# Pairing a minibinder with a fimbrial adhesion domain

A binder that slots between two β-strands has to satisfy backbone hydrogen bonds on both sides while fitting its side chains to the surrounding surface. Here that problem is posed by a fimbrial-type adhesion domain-containing protein from Enterobacteriaceae, and the binder is a 66-residue miniprotein with one strand and two helices. All structures and binding effects described here come from computation rather than experiment.

Target: MKLCFLSAAAILVAGITTQAQAADLANIDFAGNITTSTCDVSIDGAGTSKEIKLDDITVPSMKAATSTPAQKASFGITVKNCAASVVDGGKVKGQFSTTGNYNSTTQALLNTDLSGDKDAGFRVQDTATNTIIDFKSALPQSEATYSATNGAAFNYTVGYIYSGTGTPTIGSVKANTTFTTTYP

Starting binder: QSETAFIFIQPASKNSGTFYYYAELYNKLKKYAEGDDEESRQYREMMKEIERLMREHEEEERRRRQ

The two are predicted to dock like this:
Amino acid sequence: MKLCFLSAAAILVAGITTQAQAADLANIDFAGNITTSTCDVSIDGAGTSKEIKLDDITVPSMKAATSTPAQKASFGITVKNCAASVVDGGKVKGQFSTTGNYNSTTQALLNTDLSGDKDAGFRVQDTATNTIIDFKSALPQSEATYSATNGAAFNYTVGYIYSGTGTPTIGSVKANTTFTTTYP
Amino acid sequence: QSETAFIFIQPASKNSGTFYYYAELYNKLKKYAEGDDEESRQYREMMKEIERLMREHEEEERRRRQ
């Protein structure tokens, strides 16, 4: 008798899991607002996509930027207006990933602009924990507490880091990354 | 449940070939966007944002060449 009730509960859990796997939040951003389990994710209030701009860097400054990032900028990612399944005090996890190159020794997201130095790059750091983001991590790198009033917030710095041993080549330095939030 | 955001890190200077960088990135992402899985769908969404960014930089590129 009680085992049968647990089986029914497992079926409901599977249904919920299916909804989570069909997280069509990005599709809703294009066509309208029909969703059961989505949040509004925004980068500095600019929606789900943003160009993060750093001041230009000189060759000597790039060469010196081997352990301390140069020309740092800050950015934030907010998660708001979540469905009721994300309750006050719940945790939202954040994970950076990239199809580009990551140097795990220098902890740098490397330049993907072919017109520039392949060993120039960027380092991203979580300001809440002072941890450097590993773009090849299989696990979320950040966590934030959600509130229904204020949402959740992730805060980062990004700066230039040089992974080469010679003189940096003049040229453009660009990278890209995807930030994925997950929650119960 | 998950949501995805796309972040493009670059210099502030407008003297770069940003339009052409995005065009090349778009072409590189095509092979990752071909499947029916969630990861492929996310790459297709990223490619749509890149198209938008290309349009934004296309007009700027034309003005710079005049």

The binder's strand pairs with target residues 48–54 on one side and 175–179 on the other, and its helices lie against the adjacent surface. Each variant is made from the best design so far and compared with it.

## The paired strand

F8->I replaces a ring that lies against target E51 and N176, at a position whose backbone pairs with K50 and I52. Computed binding is much weaker, and no reliable complex emerges. Isoleucine suits strands but may be unable to span this surface.

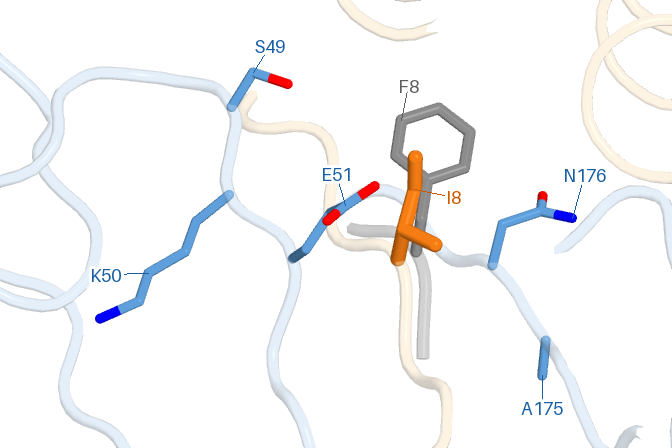
F8->I near target K50, E51 and N176, with the old side chain gray, the new one orange and target residues blue. Each close-up shows one of several predicted models, with close polar atoms joined by dashes; a bond that most other predictions lack is treated as absent in the text.

Q1->S and A5->P come together. Binder Q1 bonds to target S85 and Y183, while A5 touches I43 and T48 and pairs with F179. Predicted affinity is far lower, with no dependable pose. Proline lacks the amide hydrogen used in strand pairing, a plausible cause, though the changes are not separated.

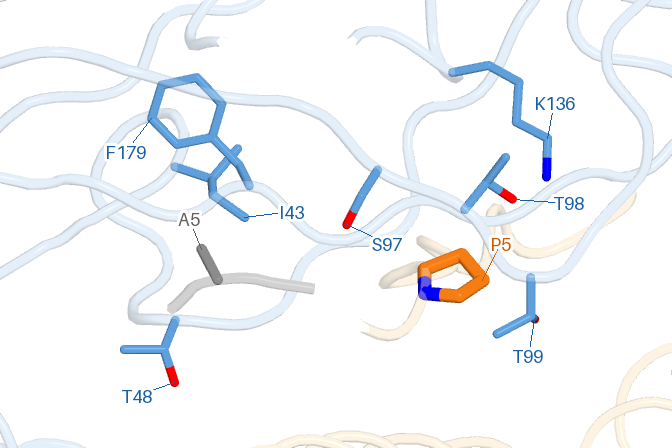
A5->P overlaid on the earlier pose, with target I43, T48 and F179.

The next variant combines P11->R, Y22->F and R52->L. Binder P11 grazes target L54, Y160 and V173, Y22 hydrogen-bonds to E51, and R52 brushes S49. Modelled binding strength shrinks sharply, and the pose is uncertain. Arginine may crowd a partly nonpolar spot, and phenylalanine lacks the bonding hydroxyl, but no single cause can be assigned.

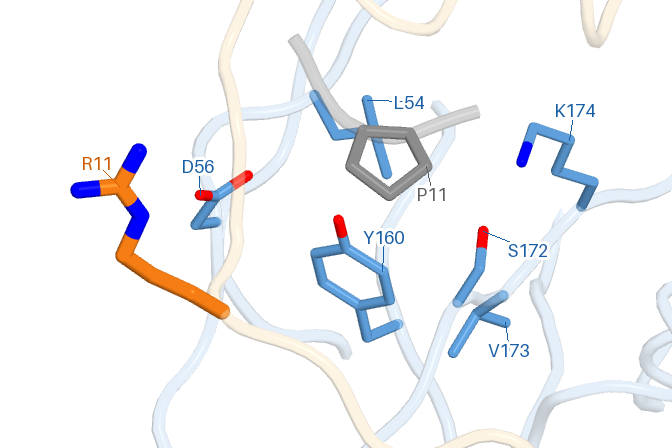
P11->R overlaid on the earlier pose, with target L54, Y160 and V173.

## The helix faces and the strand's first half

S2->K, Y21->W and L53->F alter a residue that skims target T180, a tyrosine that bonds to T112 and touches D113 and K174, and a leucine resting on E51. The trio is predicted to strengthen binding and is carried forward. Binder K2 now lies against target T180, W21 keeps the T112 bond and reaches A175, and F53 covers S49, K50 and E51. The larger rings probably bury more surface, although the gain belongs to the set.

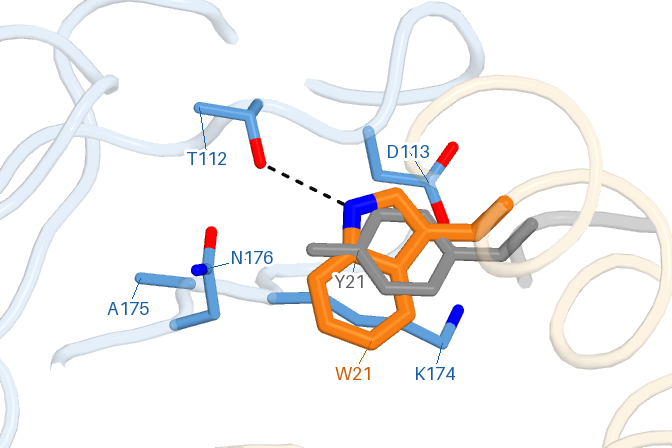
Y21->W with target T112, D113, K174 and A175.

E24->D shortens a residue with no steady target contact, and Y43->K replaces a ring touching target T99. Predicted affinity diminishes greatly, leaving no credible pose. The lost ring or aspartate's poorer helix propensity could be responsible.

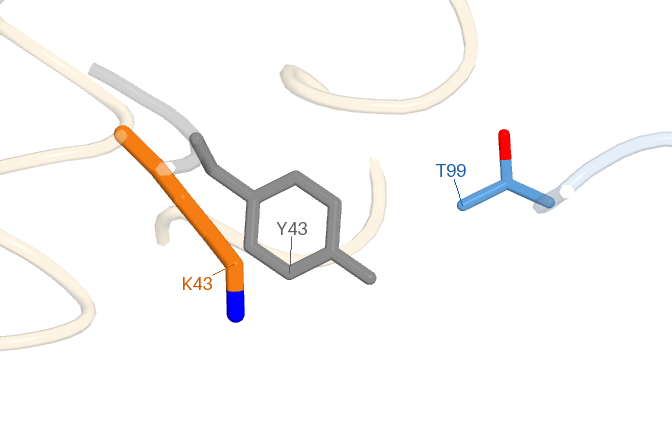
Y43->K overlaid on the earlier pose, with target T99.

A5->I enlarges the methyl group beside target I43 and T48, while G17->S adds a side chain where glycine only brushes D113 and K174. Computed binding is tighter, and both changes are kept. Binder I5 additionally reaches target V41, S42 and I77, apparently filling a hydrophobic pocket, and S17 hydrogen-bonds to D113 and K174. Either or both could supply the gain.

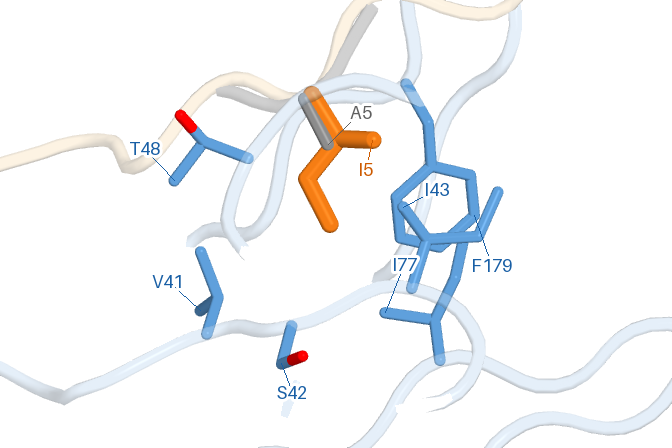
A5->I with target V41, I43, T48 and I77.

I5->Y puts a ring in place of that isoleucine, among target V41, I43 and I77. Predicted affinity is far lower. Backbone pairing survives, but the side chain leaves S42 and I77 for F179 and T181. The pocket seems to suit a compact, branched group better than a long, flat one.

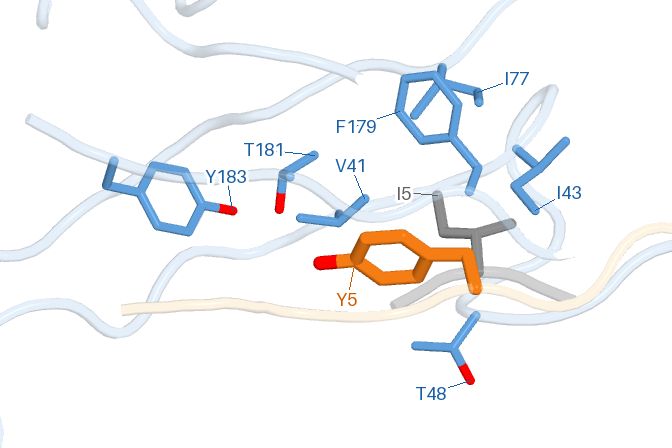
I5->Y with target V41, I43, I77, F179 and T181.

## The second helix and the strand's far end

E45->R reverses the charge of a binder residue with no lasting target contact. Modelled binding strength persists at about the same level, and the change is not kept. Arginine gains a hydrogen bond to target T48, which may be worth little in competition with water.

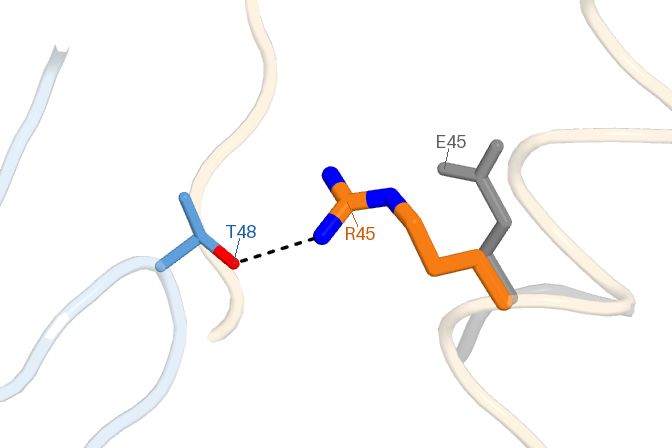
E45->R with target T48.

P11->V and Y22->F replace the proline near target L54 and V173 and the tyrosine bonded to E51. They are predicted to weaken binding greatly, with no trustworthy pose. Proline may shape the strand's exit, or the tyrosine hydroxyl may matter. Both variants that remove one also remove the other, so the question stays open.

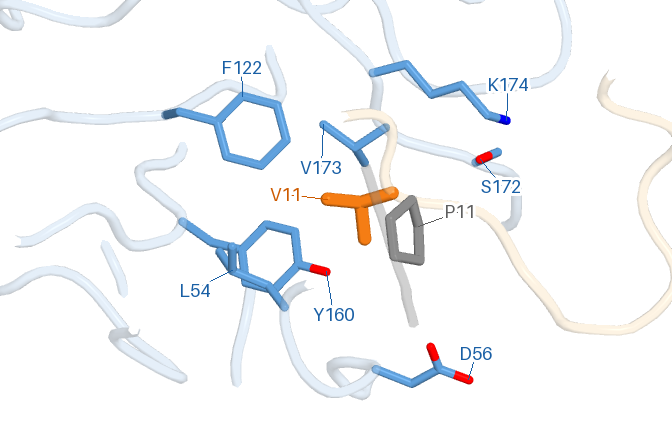
P11->V overlaid on the earlier pose, with target L54, Y160 and V173.

M46->Y replaces a methionine lying against target N176. Predicted affinity is roughly retained, and methionine stays. Tyrosine hydrogen-bonds to N176 and touches T178, suggesting room for a ring but little to gain from one.

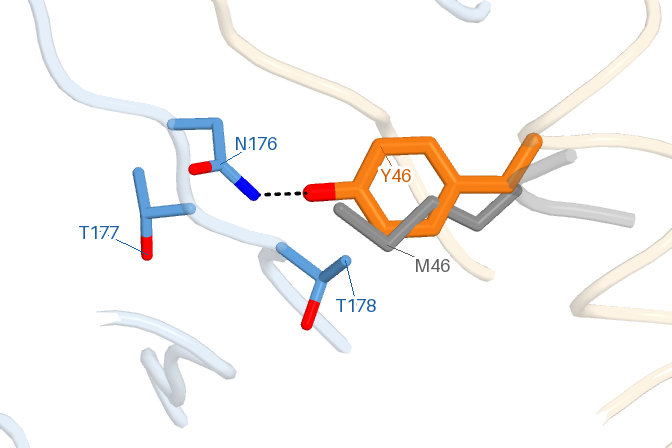
M46->Y with target N176 and T178.

## Packing along the groove

E3->S, I7->L and W21->F are combined. Binder E3 bonds to target T38 and T181, I7 nestles against I43, I52 and T177, and W21 bonds to T112. Computed binding is much weaker, and the binder cannot be placed reliably. Shortened reach, shifted branching and a missing indole NH are all possible causes.

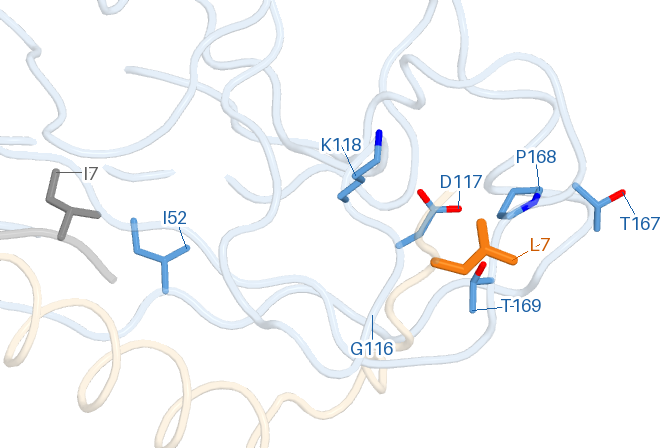
I7->L overlaid on the earlier pose, with target residues including I52.

F6->L replaces a ring lying across target S49 and T178. Predicted affinity is far lower. Leucine keeps the backbone pairing and the S49 contact but loses T178, while binder Y43 and M46 lose touch with target T99 and N176. The ring may both bridge the target strands and position the binder's second helix.

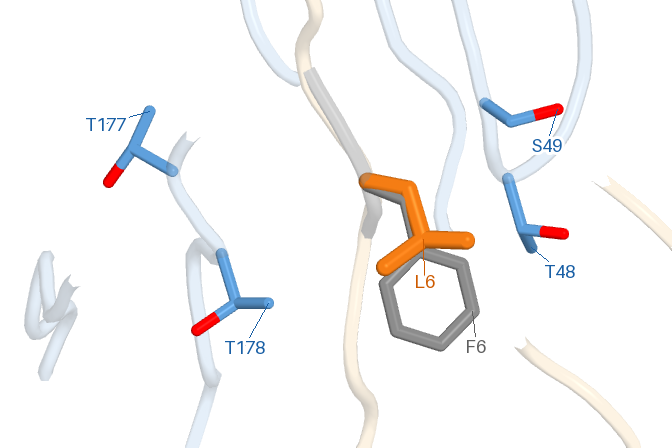
F6->L with target S49 and T178.

W21->Y restores the starting residue where tryptophan bonds to target T112 and covers D113 and K174 through N176. Modelled binding strength shrinks. Tyrosine hydrogen-bonds to T112 and N176 but no longer rests on A175 or N176. This isolated reversal supports a contribution from tryptophan, probably through its broader surface.

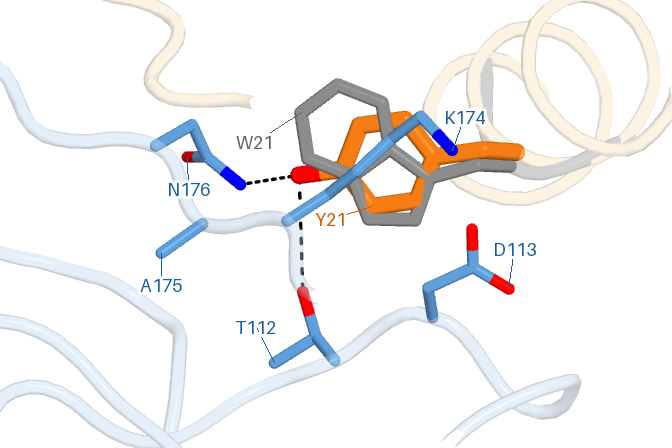
W21->Y with target T112, K174, A175 and N176.

I5->Y returns alongside A12->T and S13->N. Binder I5 occupies the pocket by target I77, A12 pairs with L54, and S13 bonds to D56. The combination is predicted to weaken binding severely and yields no convincing pose. Tyrosine at position 5 is costly alone, so little can be inferred about the loop changes.

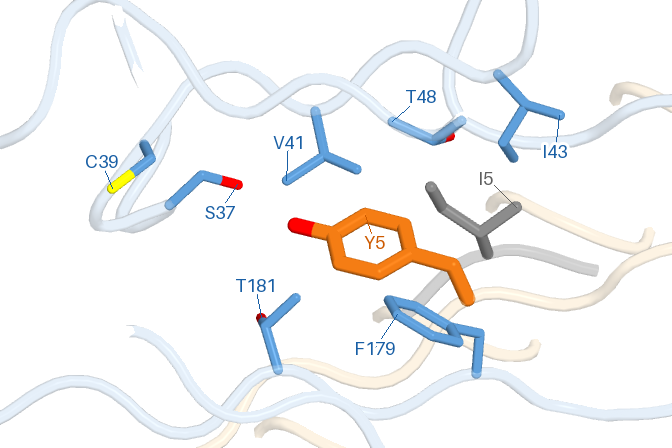
I5->Y with target V41, I43, F179 and T181.

## Strand side chains and the N-terminal loop

I5->M removes the branching in the same pocket, and Q10->D replaces a glutamine that bonds to target E51 and touches K53 and K174. Predicted affinity diminishes greatly, and the pose is unresolved. Aspartate could repel E51, and flexible methionine may fit the pocket less well, but neither is tested alone.

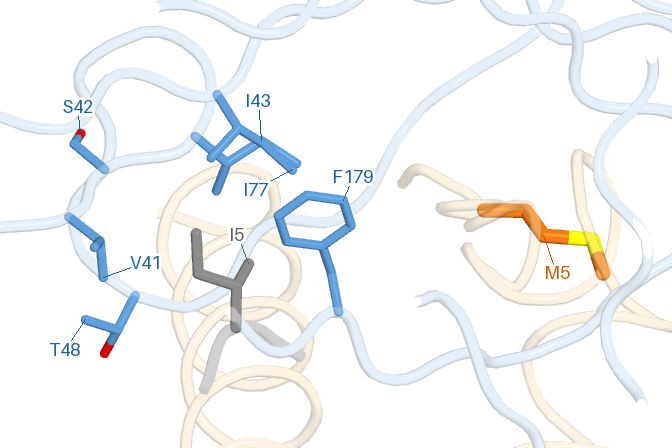
I5->M overlaid on the earlier pose, with target V41, I43 and I77.

I9->W and P11->Q change an isoleucine seated against target F122 and V158 and the proline near Y160. Computed binding is much weaker, with no well-defined complex. Tryptophan may be too bulky for this inward-facing position, though losing proline could also contribute.

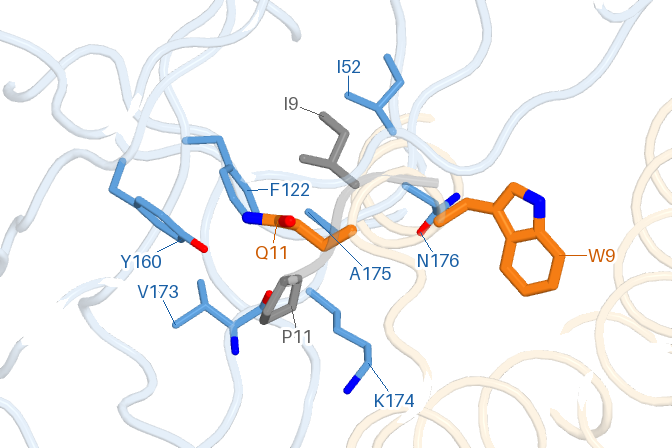
I9->W and P11->Q overlaid on the earlier pose, with target I52, F122, Y160 and V173.

Q10->M exchanges the amide bonded to target E51 for a thioether. Predicted affinity is higher, and the change is carried forward. Methionine gives up that bond but lies against target E51, K53 and K174 with backbone pairing intact, and binder E56 no longer sits close to the like-charged E51. Nonpolar contact with the stems of these charged side chains, perhaps with less repulsion, is a likely explanation.

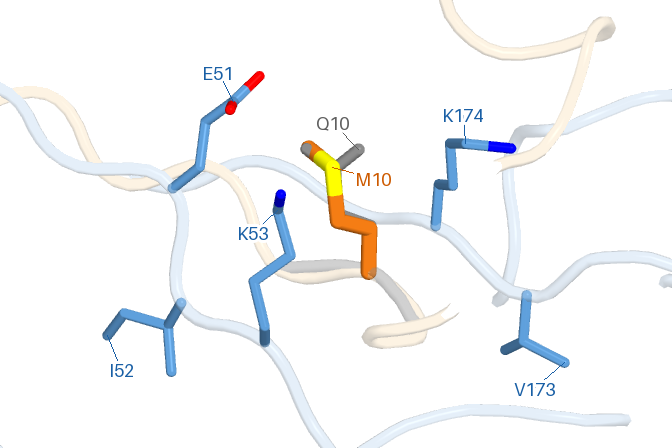
Q10->M with target E51, K53 and K174.

E3->D shortens the acid beside target S37, T38 and Y183, and F6->Y adds a hydroxyl to the ring over S49 and T178. Modelled binding strength persists with little difference, and neither change is kept. Binder D3 adds hydrogen bonds to target S37, C39 and Y183, while Y6 keeps T178 but loses S49. The changes may be individually neutral or may offset each other.

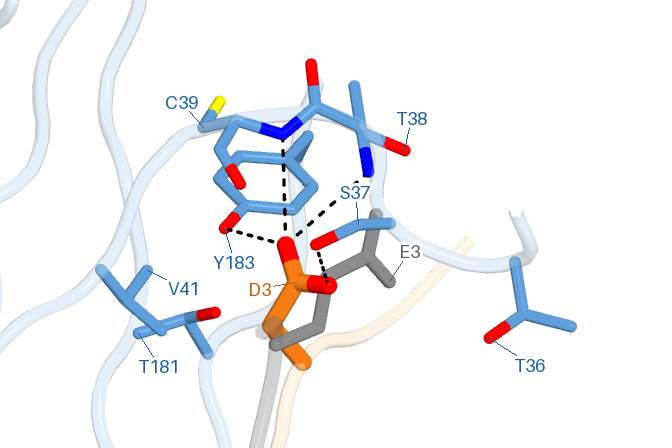
E3->D with target S37, T38, C39 and Y183.

## The resulting complex

The best design overall carries S2->K, A5->I, Q10->M, G17->S, Y21->W and L53->F. It is predicted to bind far better than the starting design, with a confidently modelled interface.

Final binder: QKETIFIFIMPASKNSSTFYWYAELYNKLKKYAEGDDEESRQYREMMKEIERFMREHEEEERRRRQ

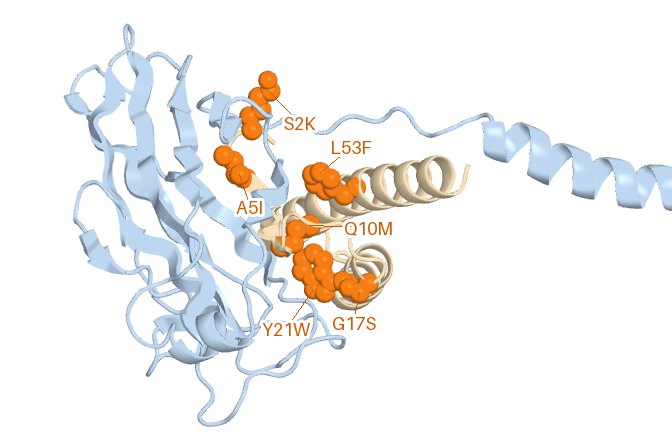
The final complex, with the target pale blue, the binder pale orange and side chains that differ from the start as orange spheres.

## What this target wants

The predictions favor an unbroken strand paired on both edges, with binder positions 5–10 carrying the core of the interface. The best design points isoleucines at 5, 7 and 9 into a hydrophobic groove lined by target V41, I43, I52, I77, F122 and V158. On the opposite face, the predictions favor aromatic rings at 6 and 8 and methionine at 10, lying across the target's polar side chains.

On the helices, they favor tryptophan at 21 against target K174 through N176. Serine at 17 and phenylalanine at 53 are supported only as parts of combinations. Binder P11, Y22 and Y43 are prudent to keep, though none is tested alone.

The clearest changes to avoid are tyrosine at 5, leucine at 6 and isoleucine at 8. Proline at 5, tryptophan at 9 and aspartate at 10 are suspect on combined evidence. Extra hydrogen bonds at the rim, as from positions 45 and 46, bring no clear predicted gain, whereas well-fitted nonpolar packing recurs in the favored designs.